# Tuning a minibinder against a GUN4-like protein

The target is a GUN4-like domain-containing protein from Cylindrospermopsis.

Target sequence: MSIKQAQEPTSLNVKILEFKIFDKTTGKVYYSGTLYPPINYTKLETLLKAQMFKEADEETDRVMLAVANRQSEGWLREEDAEKFPCKELRTIDNLWLKYSQGKFGISVQQEIYKNLGGTKQFDWNVWRSFGDRVGWRKDDSWLIYSDLNFSLSAPTGHLPVGMGVSGDGIRDSSLLSRHVECNP

Starting binder: MTDEELEDLFFMFLWRFERMLRRNGIRPSDRSFRLILARFRRFLEENGFPPLTDEQERKFRRLYERLAR

Structure prediction before any mutation:
Amino acid sequence: MSIKQAQEPTSLNVKILEFKIFDKTTGKVYYSGTLYPPINYTKLETLLKAQMFKEADEETDRVMLAVANRQSEGWLREEDAEKFPCKELRTIDNLWLKYSQGKFGISVQQEIYKNLGGTKQFDWNVWRSFGDRVGWRKDDSWLIYSDLNFSLSAPTGHLPVGMGVSGDGIRDSSLLSRHVECNP
Amino acid sequence: MTDEELEDLFFMFLWRFERMLRRNGIRPSDRSFRLILARFRRFLEENGFPPLTDEQERKFRRLYERLAR
């Protein structure tokens, strides 16, 4: 039995590794598969450890797009949020929890959302209440990104912001509900 | 969808777009507004929301210009 790595035939900067296990004499393929490179979390962890929360938020956005293979589009579609891998979501969440003394993280935001009556069915009032609670709104208006508080003095659940999901509460309810399914 | 809900959606798109601009060292401009607006229109269409009126687009341009400091 011989093992041979299939090379990606394109030059499109797609890092896909295909492989086969096959009989060299007959050409019979016993097994074949595709290996995607793992997501690298080193930069996110470095930024969080340094308390560079704005840069860490921007890196979180980039990583989530990479997990869903949406870098060229620049945001997640609803189906991407619904199917977002639990392992990757948990990894991102654990990094935020670890370097924010438990103050920030997707799981923190999910608990707040749930306690305000949030469900998979989107409700504008719940979403605005969520924004008020986590400090994304002030004086009945959404803050712009540059005016958010990227420090530990921010409200609980303040970060990460805009996890790359469609950028609205209508579709973010799927991601916040997805995290519940990932963390029973 | 109410005008308040539409504004909420647009603000959330601004968060993503502002991050993208800053990441690439790009200052807000007429061209960058047209880009975000095109993406916002596509989002509305894909999710079954009504298309923007000319008045709504002018309002969002004014909002964008106020935030481009």

Nothing here is measured in a lab: every structure and every effect is a computed prediction.

## 1. E5W and E18D

Per the model, E5W with E18D probably lowers affinity sharply. Beforehand, binder Glu5 hydrogen-bonds to target Trp124, while binder Glu18 rests on target Tyr145 and hydrogen-bonds to Ser146. The new design cannot be placed reliably, so crowding by the tryptophan and lost reach from the aspartate are only guesses. The starting design stays.

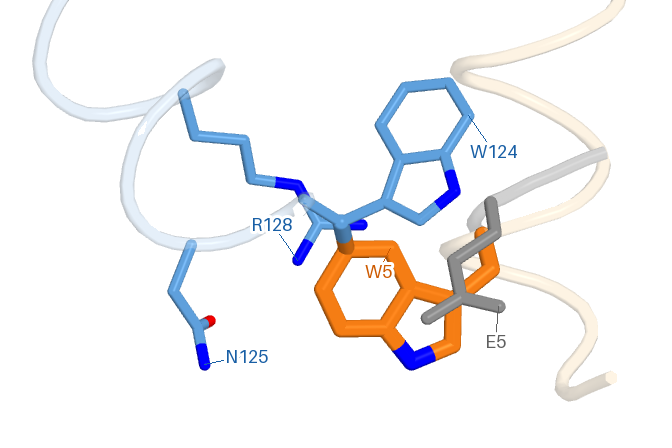
E5W near target Trp124, Asn125 and Arg128, with the old side chain gray, the new one orange and target residues blue. The close-ups each come from a single predicted structure, whose polar contacts are dashed; the discussion ignores those that don't recur across predictions.

## 2. M12V and E18Y

The M12V, E18Y form is predicted to perform far worse than the start, and has no dependable bound structure. Binder Met12 ordinarily lies against target Trp127, Trp142 and Asp168. A short, branched valine may underfill that space, or tyrosine may be a poor stand-in for binder Glu18. Neither is kept.

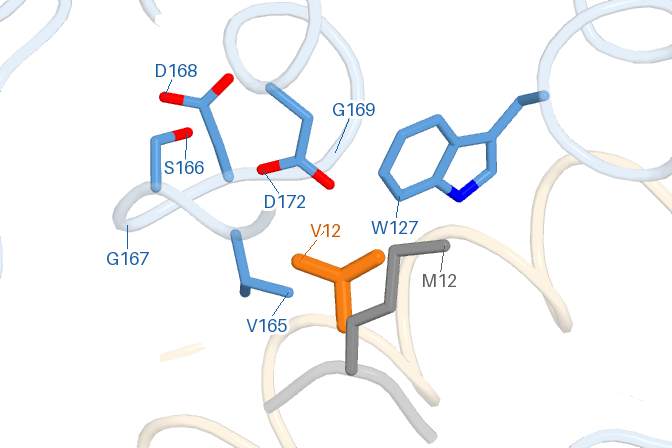
M12V with target Trp127, Val165 and Asp168.

## 3. F43I and N47D

Modeled next are F43I and N47D, which appear to leave binding about the same. Binder Phe43 covers target Ser166 and Asp168, whereas isoleucine only grazes Asp168. At binder position 47, a hydrogen bond to target Arg171 becomes a salt bridge, but the new charge also sits near target Asp168. Attraction and repulsion may cancel, and the pair is dropped.

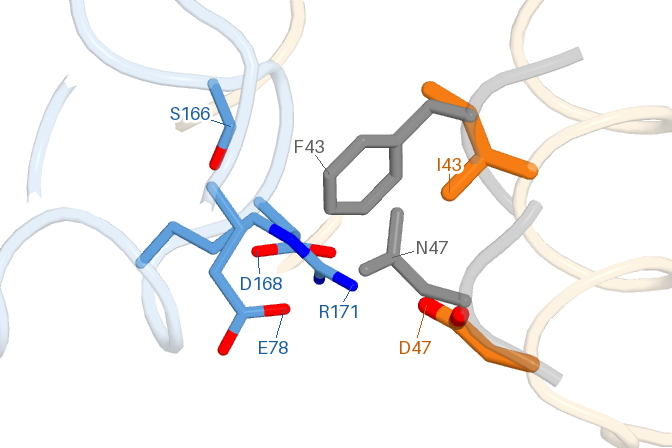
F43I and N47D with target Ser166, Asp168 and Arg171.

## 4. R16H and R23K

R16H with R23K probably causes a steep fall in predicted affinity, and is discarded. Both binder arginines form salt bridges with target Asp61, and Arg16 also meets target Trp75 and the Gly74 backbone. No trustworthy complex emerges afterward. Histidine is shorter and mostly neutral, and lysine lacks arginine's broad hydrogen-bonding head, so either could weaken this anchor.

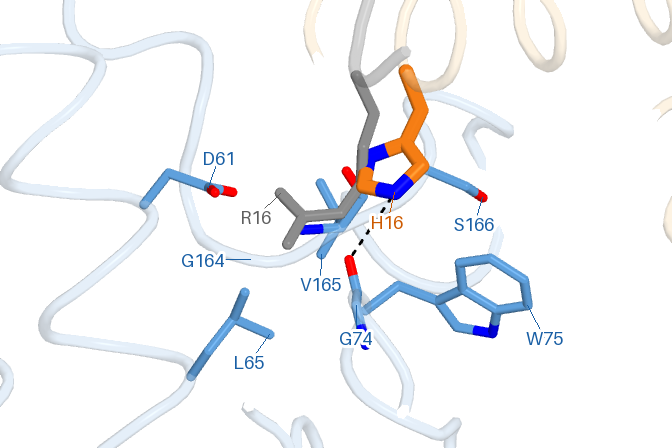
R16H with target Asp61, Gly74 and Trp75.

## 5. E5D and F43H

The E5D, F43H form is predicted to outperform the start, and becomes the best design so far. Binder Asp5 gives up the hydrogen bond to target Trp124 but still leans on it, and adds a salt bridge to target Arg128. Binder His43 replaces phenylalanine's packing with a hydrogen bond to target Asp168. Each gives a charged target residue a suitable partner, so either may drive the gain.

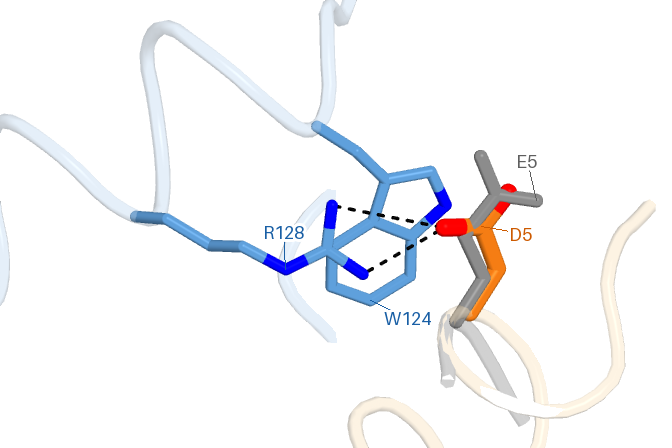
E5D with target Trp124 and Arg128.

## 6. R19M and F49I

Here the model takes R19M and F49I, and binding appears essentially unaffected. Binder Arg19 loses its salt bridges to target Asp57 and Asp61 and its hydrogen bond to the Val161 backbone, yet methionine still fits against target Asp61 and Tyr145. A long side chain may matter more here than charge. Binder position 49, in a loop, makes no lasting contact either way. Neither substitution carries forward.

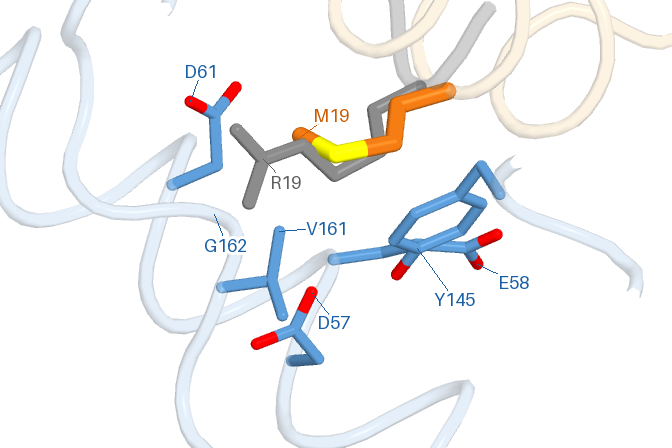
R19M with target Asp57, Asp61 and Tyr145.

## 7. R23S and R39S

According to the model, R23S with R39S probably lowers affinity. Binder Arg23 pairs with target Asp61 and lies along Arg62, while serine merely brushes target Glu58. On the binder's second helix, Ser39 loses arginine's contact with target Trp75. Both serines seem too short, and the arginines stay.

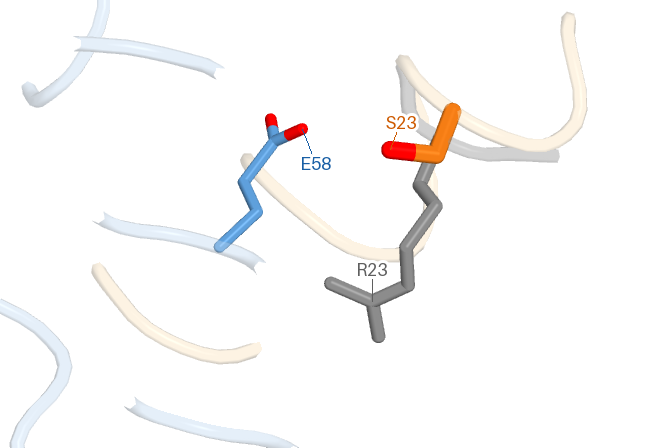
R23S near target Glu58, with the old binder laid onto the new pose.

## 8. D8A and H43Y

The D8A, H43Y form is expected to fare far worse than the best design so far, and its placement is uncertain. Alanine cannot reproduce binder Asp8's salt bridge to target Arg128 or its hydrogen bond to Trp142. Tyrosine may also disrupt the bond between binder His43 and target Asp168. Both substitutions are set aside.

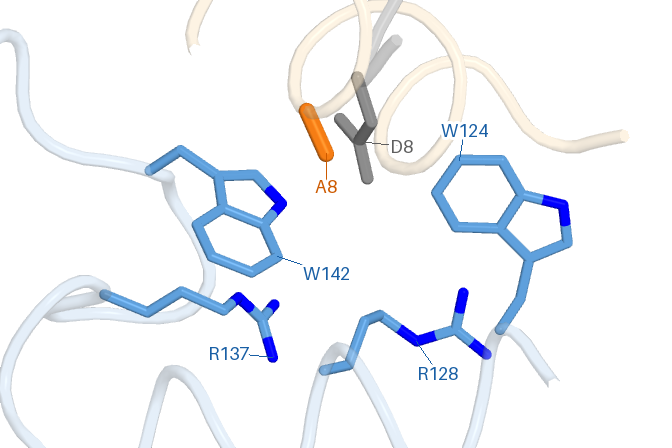
D8A with target Trp124, Arg128 and Trp142.

## 9. E18Q and R42N

Modeled together, E18Q and R42N appear to leave binding much as it was, and are not adopted. Binder Gln18 stays against target Tyr145 and hydrogen-bonds to its backbone, suggesting that glutamate's length and polarity count for more than its charge. Binder position 42 has no consistent target contact before or after.

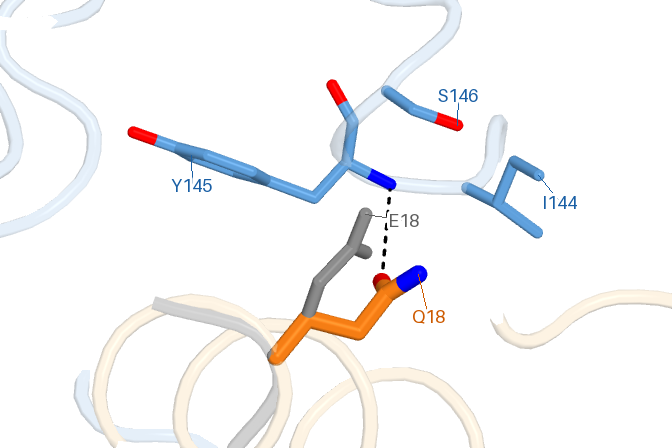
E18Q with target Ile144, Tyr145 and Ser146.

## 10. F13V and R39M

The model suggests that F13V with R39M lowers affinity. Binder Phe13 and Arg39 both rest on target Trp75, and neither replacement does: Val13 has only a backbone hydrogen bond with target Gly167, and Met39 has no stable partner. Uncovering that large ring plausibly explains the loss, and the pair is dropped.

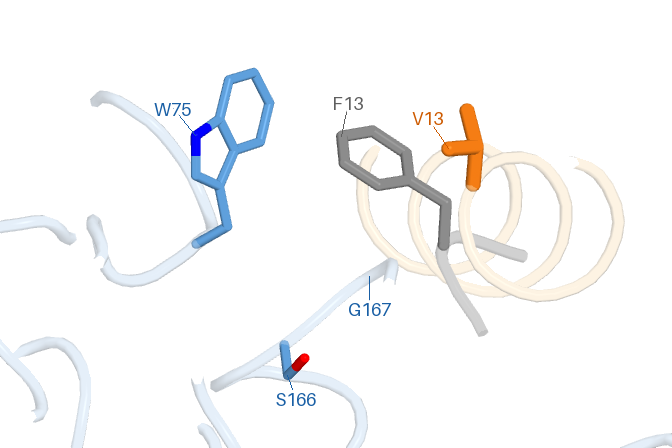
F13V with target Trp75, Ser166 and Gly167.

## 11. D8S and N47H

The D8S, N47H form is predicted to perform far better than the best design so far, and replaces it. Binder Ser8 keeps aspartate's contacts with target Trp124 and Trp142, and holds target Arg128 by a hydrogen bond instead of a salt bridge. Binder His47 hydrogen-bonds to target Asp168, where Asn47 had no lasting contact. A neutral hydroxyl may be easier to bury between tryptophans than a charge, but the histidine could equally be responsible.

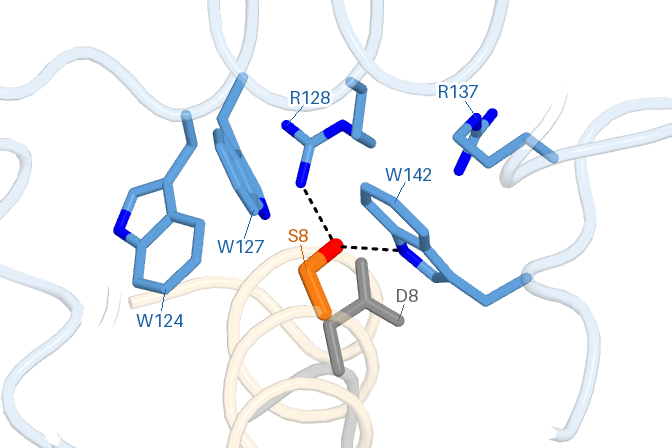
D8S with target Trp124, Arg128 and Trp142.

## 12. N24Y and S32T

This design models N24Y and S32T, which appear to make little difference to binding. Neither original binder residue engages the target steadily. Afterward, binder Tyr24 just skims target Val14 and binder Thr32 remains unengaged, so there seems little to gain. Neither is retained.

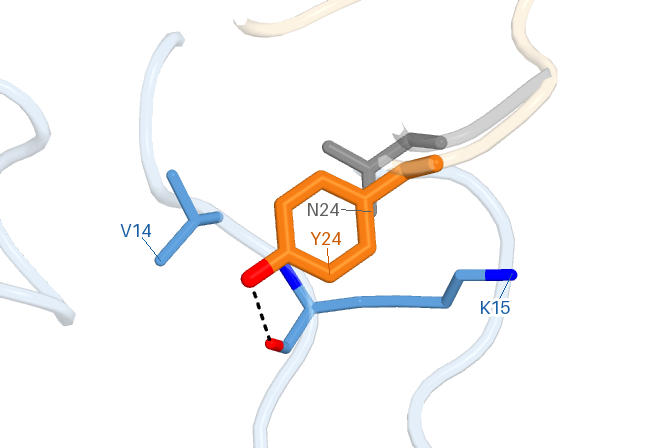
N24Y with target Val14 and Lys15.

## 13. R23V and H47N

Per the model, R23V with H47N probably weakens binding. Binder Val23 touches target Glu58 but forfeits arginine's salt bridge to Asp61. Restoring binder Asn47 trades the hydrogen bond to target Asp168 for glancing contact with Asp168 and Arg171. Either lost polar link could account for the decline, and the best design so far stands.

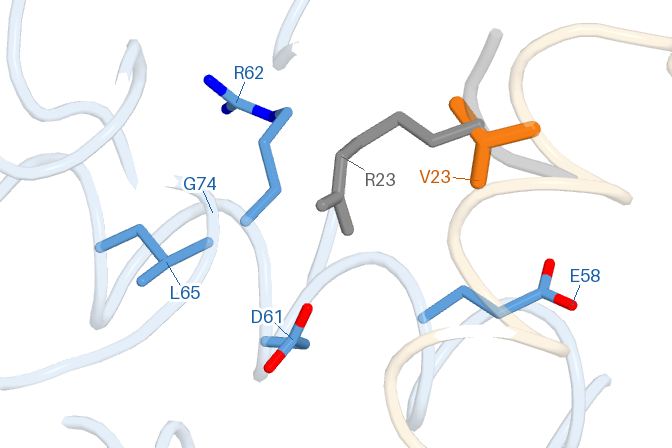
R23V with target Glu58, Asp61 and Arg62.

## 14. E4D and E18N

The E4D, E18N form is computed to perform far worse than the best design so far. Binder Glu4 packs and forms a salt bridge with target Arg128, which aspartate hardly reaches. Binder Asn18 loses target Tyr145, and binder His47's bond to target Asp168 also disappears. Both side chains are a carbon shorter, and since glutamine was tolerated at position 18, reach is a likely problem. The glutamates stay.

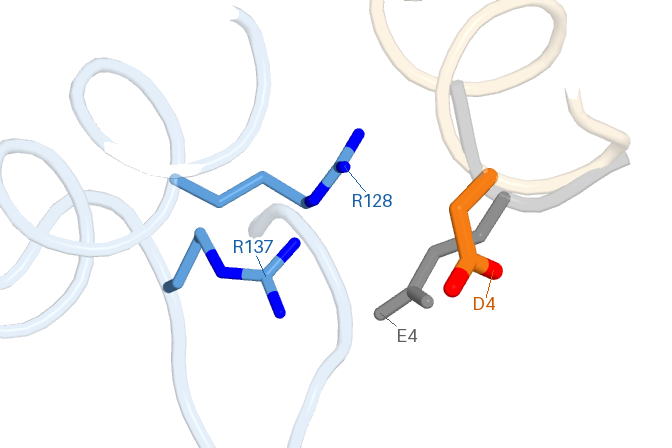
E4D with target Arg128 and Arg137.

## 15. L9N and F11W

When modeled, L9N and F11W appear to impair binding severely, and both are discarded. The contacts do not readily explain this. Binder Asn9 still touches target Trp124, and binder Trp11 keeps phenylalanine's contacts with target Trp142, Leu143 and Ile144, adding a hydrogen bond to the Leu143 backbone. Burying a polar asparagine may be costly, as may shifts elsewhere, such as binder Met12 leaving target Trp127.

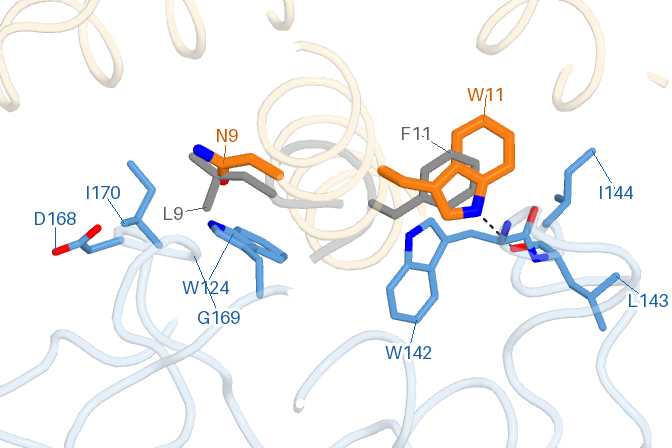
L9N and F11W with target Trp124, Trp142, Leu143 and Ile144.

## 16. M20Q and I36L

Per the model, M20Q with I36L probably boosts affinity, and both are kept. Binder Met20 has no persistent target contact, but glutamine settles against target Leu12 and Gly74 and hydrogen-bonds to the Gly74 backbone. Binder position 36 stays off the interface. The new amide is the more visible explanation, though leucine could help through the binder's own packing.

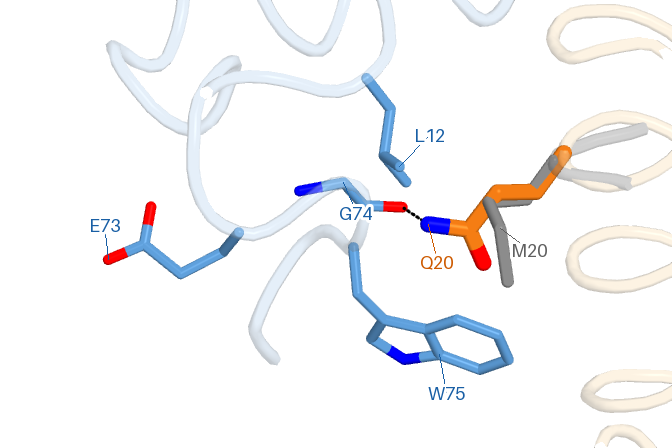
M20Q with target Leu12, Gly74 and Trp75.

## What this target wants from a binder

Design 16 is the overall best, predicted to bind far better than the start. It carries E5D, D8S, M20Q, I36L, F43H and N47H.

Final binder: MTDEDLESLFFMFLWRFERQLRRNGIRPSDRSFRLLLARFRRHLEEHGFPPLTDEQERKFRRLYERLAR

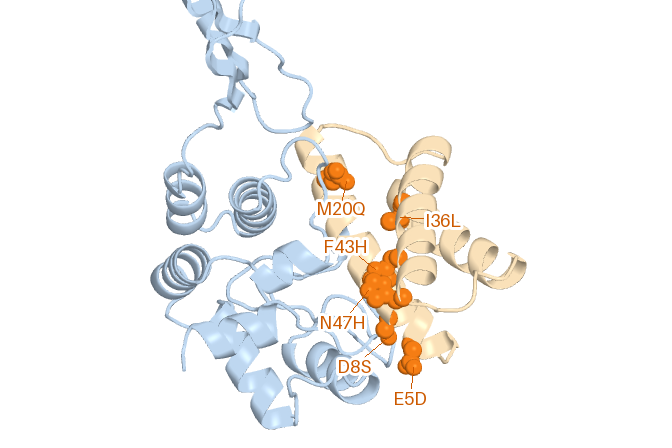
The final complex, with the target pale blue, the binder pale orange and side chains that differ from the start as orange spheres.

Substitutions came in pairs, so preferences at single positions are inferences. The predictions favor a first helix that lays hydrophobic side chains against the target's aromatic rings: binder Leu9 and Met12 on target Trp124, binder Phe11 and Trp15 on target Trp142, and binder Phe13 on target Trp75, joined there by binder Arg16 and Arg39. Trp15 is deeply involved but was never varied.

Around that core, they favor polar groups of suitable length. Target Arg128 is served by binder Glu4, Asp5 and a small hydrogen-bonding Ser8. Target Tyr145 suits glutamate or glutamine at binder position 18, target Gly74 suits glutamine at 20, and target Asp61 suits arginine at 23. Binder histidines at 43 and 47 meet target Asp168, while position 19 accepts either arginine or methionine.

The predictions disfavor designs that shorten binder positions 4, 12, 13 or 18, replace the arginines at 16, 23 or 39, remove hydrogen bonding at 8, or make 9 polar. Tryptophan at 5 or 11 and tyrosine at 18 or 43 also appear only in designs predicted to bind far worse.